User: The target is the HTH psq-type domain-containing protein from Neolewinella aurantiaca: MYLKSRANIAEEFGVCRKTLRKWMDAMPYEFPYLLAAPWQKLIYSELGYPPGVTADDFAKIKAPKEYRGEQ

The starting design is a 76-residue minibinder: SEEEFEFTEEEIEKNADLINEVMREVDEEAEQEDTEISFEEYHKRLIEKVKKSEDYNEIAELIIEQMYREYQRSKQ

Predicted starting complex, target first:
């Protein structure tokens, strides 16, 4: 499973990084910038899976259970 | 040979702080410039920051290069 940046994810959805950041900031999670598979799965479960990415790729991946506290 | 390098969890953990910090810095600088930079420019800035870091590690550079290869793959 490849590591991804937010720039990689934005390209997959066909949006700029600022748009993706806005979408991610609306979620109740605090995402790292370096996105391993659990964080990728969480993003895709919230936003949907773009072309070239399927839920089957993540079938055995356990998403993080962290969510943003007040900071 | 042409290999897709997979990194161990230990390698990722050792380099995560550096990579997260440089990615945060590039994102914040681009936002302050109020400009949309291309993936290629984003990648260039990441590599430059990693190479200038006192915590430089070639694994961090390889991780970032893998992301560029993933970008190229996704464009097809």
């Amino acid at each position: 499973m490849y590591l991804k940046s937010r720039a990689n994810i934005a390209e997959e959805f066909g949006v700029c990084r600022k748009t993706l950041r806005k979408w991610m900031d609306a979620m109740p999670y605090e995402f790292p910038y370096l996105l391993a598979a659990p964080w990728q799965k969480l993003i895709y479960s919230e936003l949907g899976y773009p072309p070239g990415v399927t839920a089957d790729d993540f079938a055995k991946i356990k998403a993080p259970k962290e969510y943003r506290g007040e900071q | 040979s042409e290999e897709e390098f997979e990194f161990t969890e230990e390698e990722i953990e050792k380099n995560a702080d550096l990579i997260n910090e440089v990615m945060r810095e590039v994102d914040e600088e681009a936002e302050q410039e109020d400009t949309e930079i291309s993936f290629e420019e984003y990648h260039k800035r990441l590599i430059e920051k990693v190479k200038k870091s006192e915590d430089y590690n070639e694994i961090a550079e390889l991780i970032i290069e893998q992301m560029y290869r993933e970008y190229q793959r996704s464009k097809q």

Where do they meet?

Advisor: Binder helix 1 lies against the target's Y33 and L34 and reaches its basic R17 and R21. Helix 2 covers target A7, while helix 3 meets Y2 through S5, N8 and E11. All structures and outcomes here are computed, not measured. In each contact, the binder residue comes first and its target partners follow.

User: Take N20Q+E65I+Y71F. N20 hydrogen-bonds to the Y33 and L34 backbone, E65 has no steady partner, and Y71 touches E11. Do the replacements favour predicted binding or disfavour it?

Advisor: They disfavour it. Q20 keeps both bonds and F71 adds N8, but E4 loses its bond to Y2. The cause is unclear.

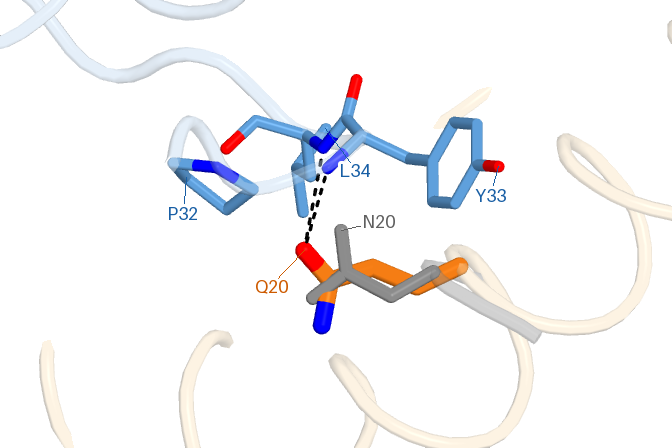
N20Q near target Y33 and L34, with old side chains gray, new ones orange and target residues blue. These views use one predicted model apiece and draw its polar contacts as dashes; the description keeps to bonds found in a majority of the models.

User: In E4W+E36Y+E70H, E4 bonds to Y2, E36 touches C16 and pairs with R17, and E70 touches K4. Is the predicted effect on affinity positive, negative or null?

Advisor: Strongly negative. H70 reaches Y2, but W4 finds no steady partner and Y36 only grazes E11. The lost polar links probably matter.

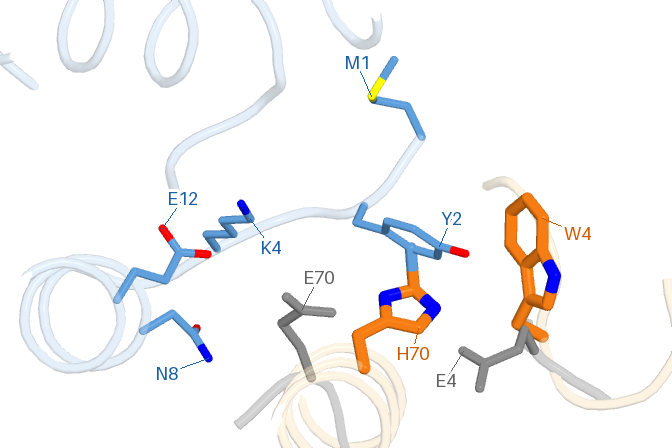
E70H and E4W near target Y2, K4 and E12.

User: N20D+E31I+E36S changes N20, E36 and E31, which forms a salt bridge with R21. Is it modelled as tighter or looser than the incumbent, the best design so far?

Advisor: Much looser, and the pose shifts. D20 keeps its backbone bonds, but I31 and S36 cannot offer the target's arginines a charge, a likely cost.

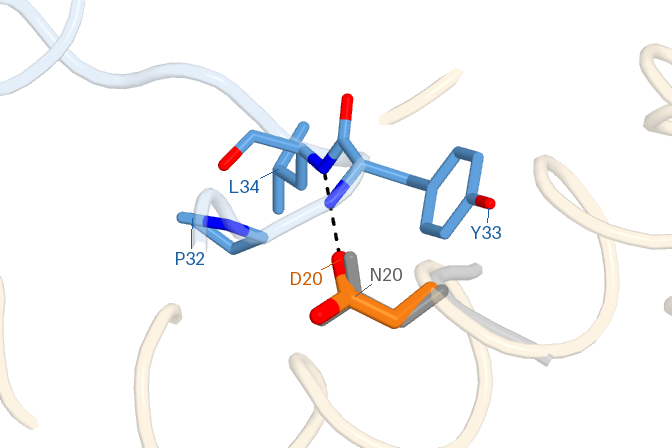
N20D near target Y33 and L34.

User: M23I+E31D+E70M alters M23, against S5, Y33 and L34, along with E31 and E70, which sits near the like-charged E12. Is binding predicted to gain or suffer?

Advisor: It gains, and this mutant becomes the incumbent. I23 keeps the same partners, D31 bridges both R17 and R21 and bonds to K18 through its backbone, and M70 meets Y2. Better charge pairing and less repulsion may both help, though neither is isolated.

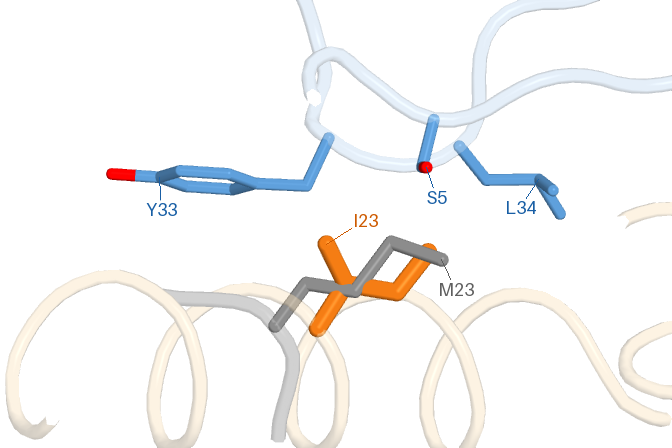
M23I near target S5, Y33 and L34.

User: N20K+R24K+E36S changes the backbone-bonding N20, R24 against Y33, and E36 against C16. What is the expected effect on affinity?

Advisor: Very negative, with no reliable complex predicted. Lysine may be unable to reproduce N20's amide hydrogen bonds.

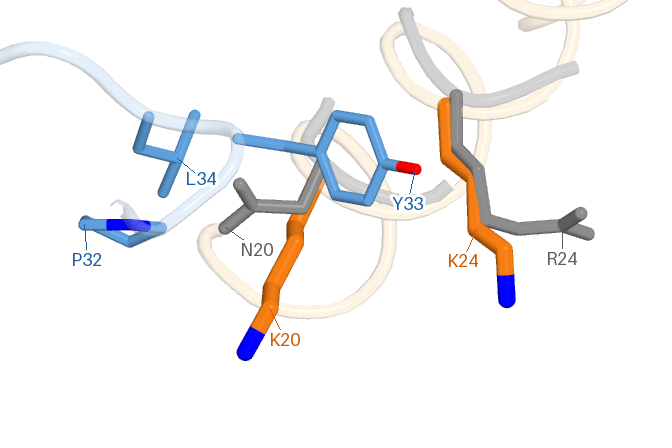
N20K and R24K near target Y33 and L34.

User: I23A+R24G+I63Q replaces two residues touching Y33 and one touching L3. Tighter or looser in the model?

Advisor: Far looser, without a dependable pose. Smaller side chains probably uncover Y33, and glycine may weaken the helix.

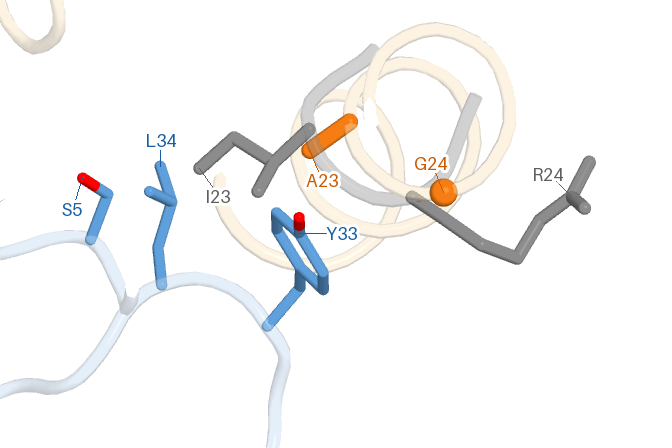
I23A and R24G near target S5, Y33 and L34.

User: In D27A+A30R+E33Y, D27 pairs with R17, A30 grazes R17 and K18, and E33's backbone bonds to K18. Do the predictions favour it?

Advisor: They strongly disfavour it, and its placement is uncertain. Removing two acids and adding arginine plausibly clashes with this basic patch.

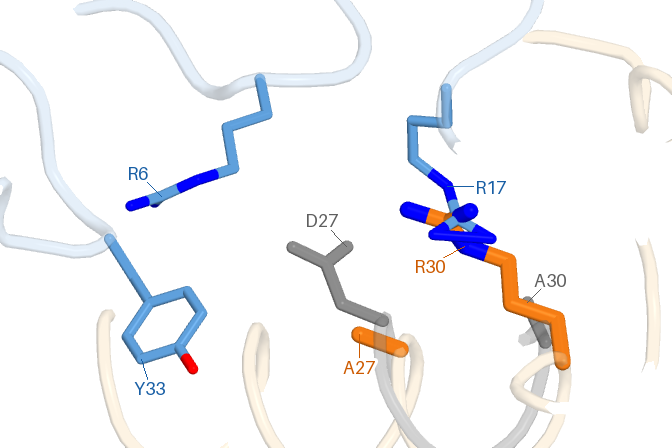
D27A and A30R, overlaid on the earlier pose, near target R6, R17 and Y33.

User: R24Y+D31Y+E36T changes the contacts with Y33, both arginines and C16. Is the computed effect positive, negative or null?

Advisor: Strongly negative, with no trustworthy pose. Tyrosine cannot make D31's salt bridges, which may contribute.

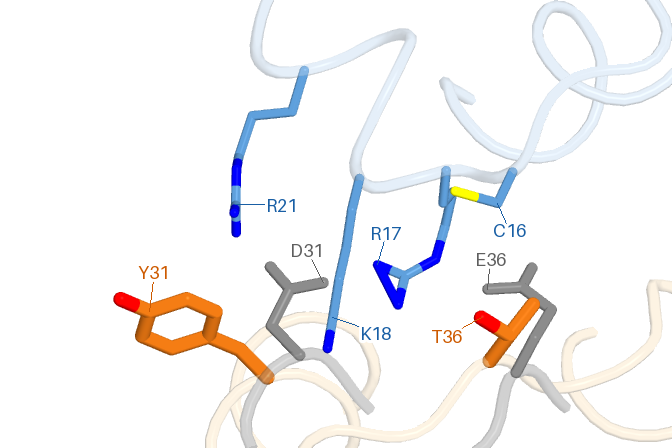
D31Y and E36T, overlaid on the earlier pose, near target C16, R17, K18 and R21.

User: I23M+D31E+Y42H restores two starting residues, facing Y33 and the arginines, and replaces Y42, which covers A7. Is it predicted to bind more tightly or loosely?

Advisor: Much more loosely, with no settled arrangement. M23 and E31 both allow a pose in the starting design, so H42 or the combination is suspect.

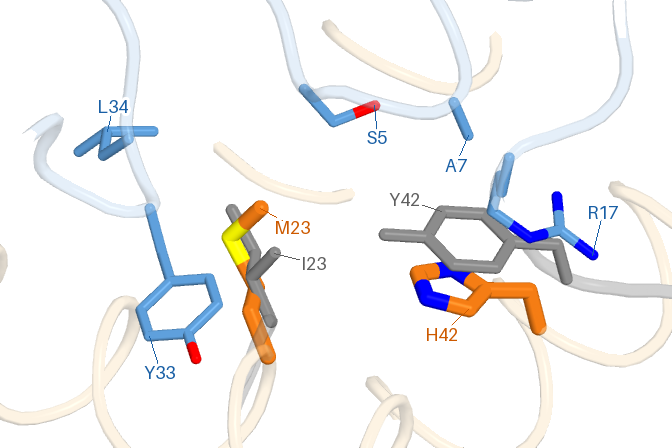
I23M and Y42H near target S5, A7, Y33 and L34.

User: A16V+D31E+Y71L alters A16, which brushes L34, the arginine-binding D31, and Y71 against E11. Does that help or hurt predicted binding?

Advisor: It hurts badly, leaving the docking uncertain. The charge is conserved, so side-chain shape may be the problem.

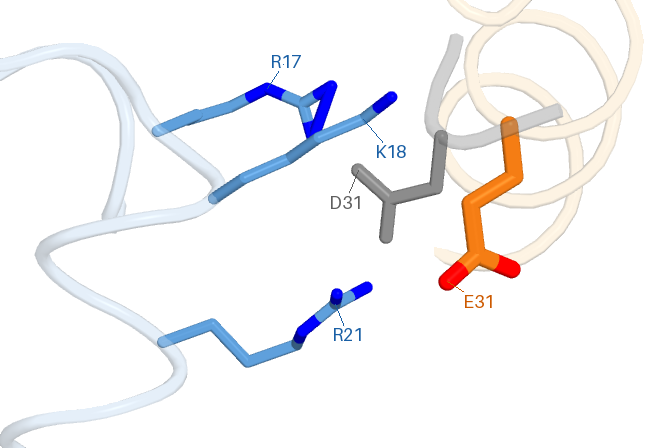
D31E, overlaid on the earlier pose, near target R17, K18 and R21.

User: In F39N+M70E+Y71F, F39 touches A7, N8 and E11, M70 touches Y2, and Y71 touches E11. Which way does modelled affinity move?

Advisor: Down. N39 bonds to E11 and F71 adds N8, but N20 loses both backbone bonds. That loss, or the returning acid at 70, may outweigh the gains.

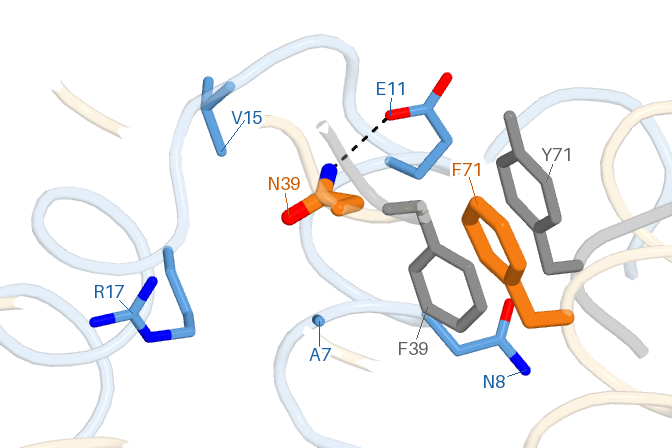
F39N and Y71F near target A7, N8 and E11.

User: R24V+E36S+F39R replaces residues against Y33, C16 and A7, respectively. Is this mutant expected to be tighter or looser?

Advisor: Far looser, and it has no convincing pose. Arginine may fit poorly over the small, nonpolar A7.

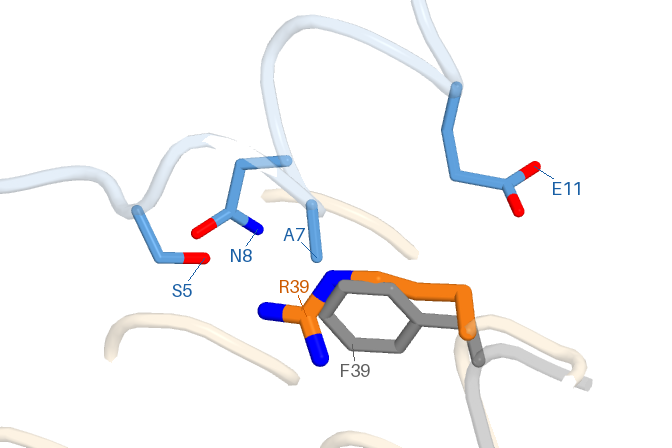
F39R, overlaid on the earlier pose, near target A7, N8 and E11.

User: R24N+D27Q+Y71V changes the partners of target Y33, R17 and E11. Is that favourable or unfavourable for computed binding?

Advisor: Very unfavourable, with no clear binding mode. Losing an acid and two large side chains offers several possible causes.

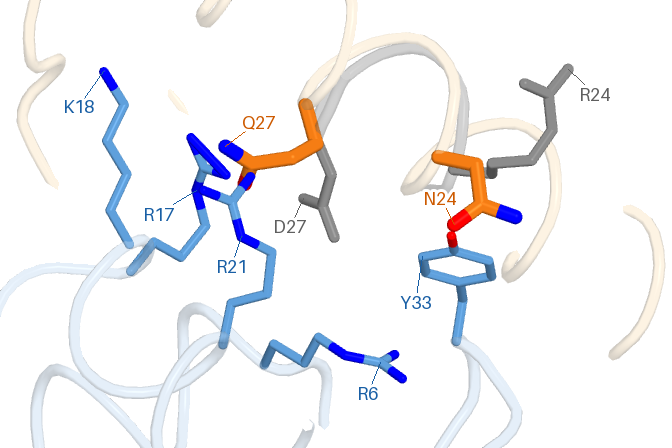
D27Q and R24N, overlaid on the earlier pose, near target R17 and Y33.

User: In A30L+E36D+Y71F, A30 skims R17 and K18, E36 touches C16, and Y71 touches E11. Is the predicted effect positive, negative or null?

Advisor: About null, so the incumbent stays. L30 rests on R17 and F71 adds N8, while D36 nearly leaves C16. Gains and losses may cancel.

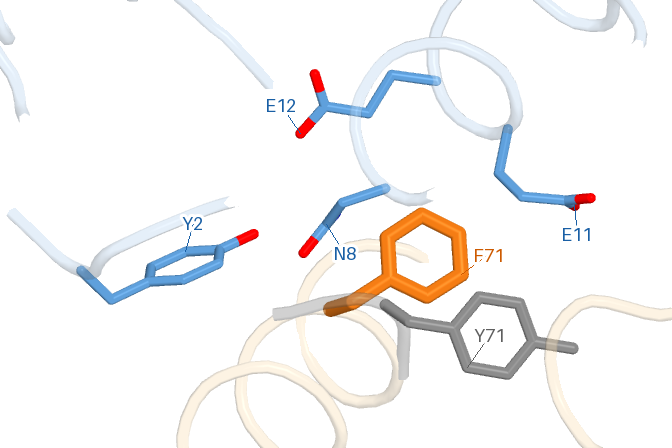
Y71F near target Y2, N8, E11 and E12.

User: I23Y+E36M+Q66F changes I23 against Y33 and L34, E36 against C16, and Q66, which touches Y2 and bonds to L3's backbone. Is the modelled grip tighter or looser?

Advisor: Much looser, with no credible complex. Tyrosine may be too bulky at 23, and phenylalanine cannot make Q66's bond.

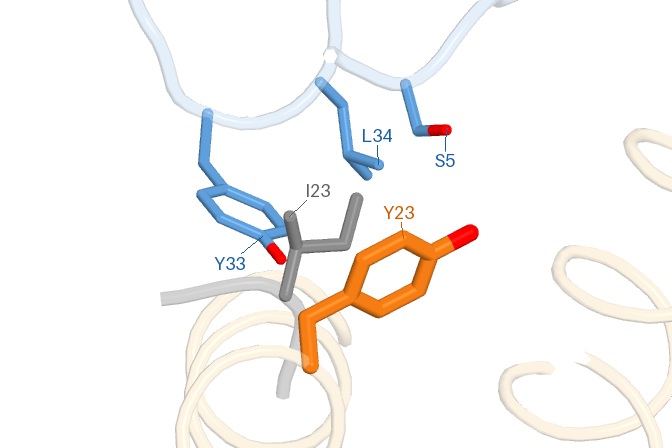
I23Y near target S5, Y33 and L34.

User: I23M+E33Q+Q66F also changes I23 and Q66, this time with E33, bonded to K18. Is predicted binding favoured or disfavoured?

Advisor: Heavily disfavoured. M23 keeps its partners, but neither Q33 nor F66 holds a steady contact, and M67 loses its backbone bond to N8. These lost hydrogen bonds may contribute.

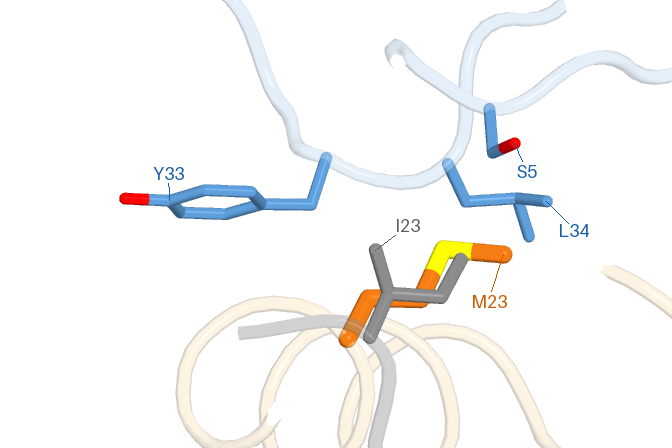
I23M near target S5, Y33 and L34.

User: In F39L+Y71F+K75R, F39 touches A7, N8 and E11, Y71 touches E11, and K75 has no steady partner. What is the computed effect on affinity?

Advisor: Positive, making this the incumbent. L39 keeps only A7, F71 spreads across Y2, N8, E11 and E12, and R75 bonds to E11's backbone. S74 gains a bond to Y2 as Q66 lets go. The end of helix 3 seems better seated, but Y71F also appears in mutants that do not improve, so it cannot take sole credit.

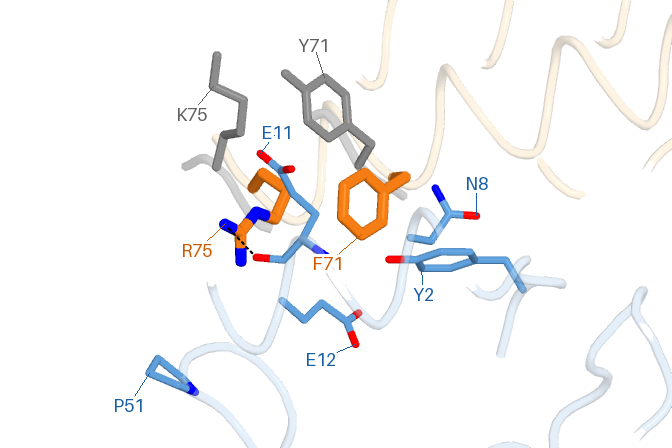
Y71F and K75R near target Y2, N8, E11 and E12.

User: A16L+N20Y+D27Y replaces A16, skimming L34, N20, bonded to Y33 and L34, and D27, now only brushing R6, R17 and Y33. Is it predicted to be tighter or looser?

Advisor: Far looser, without a reliable pose. Three larger side chains probably crowd this face of helix 1.

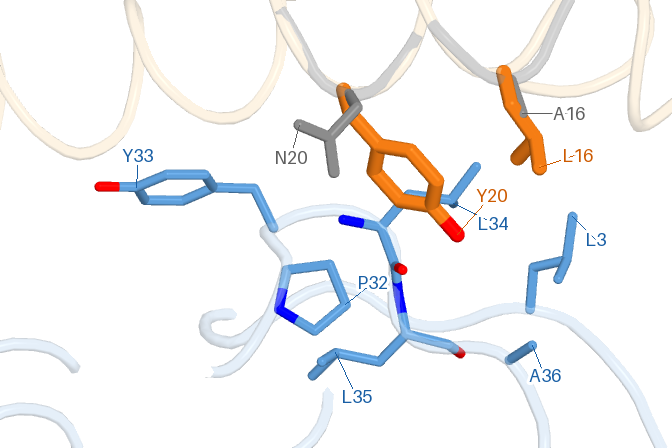
N20Y and A16L, overlaid on the earlier pose, near target Y33 and L34.

User: Which design is best overall?

Advisor: The one carrying M23I+E31D+E70M and F39L+Y71F+K75R. It has a confidently modelled interface and is predicted to bind far better than the start: SEEEFEFTEEEIEKNADLINEVIREVDEEADQEDTEISLEEYHKRLIEKVKKSEDYNEIAELIIEQMYRMFQRSRQ

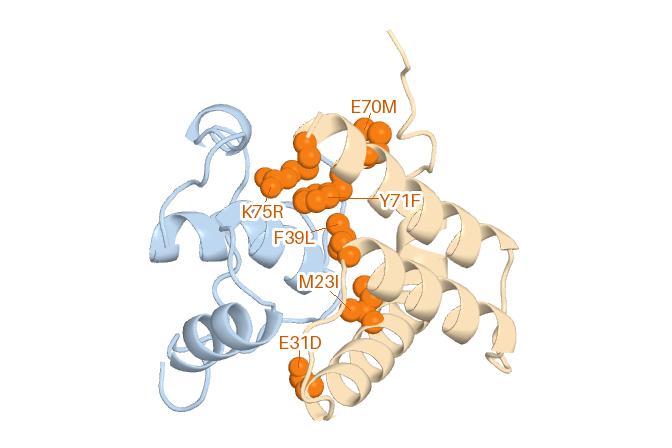
The final complex, with the target pale blue, the binder pale orange and the changed side chains as orange spheres.

User: What does this target want from a binder?

Advisor: At target Y33 and L34, the predictions favour a small hydrogen-bonding amide at binder position 20, flanked by aliphatic I19 and I23 and the long R24. The basic R17, K18 and R21 patch suits acids, with D31 reaching both arginines. Target A7 takes nonpolar cover from L39 and Y42. Along the target's N-terminal stretch, the predictions favour hydrophobic M67, M70 and F71, with hydrogen bonds from S74 and R75.

They discourage removing acids near the basic patch, putting bulky rings at 20, 23 or 27, and shortening R24. An acid at 70, near target E12, also looks unhelpful. Every mutant combines three replacements, so these preferences remain inferences.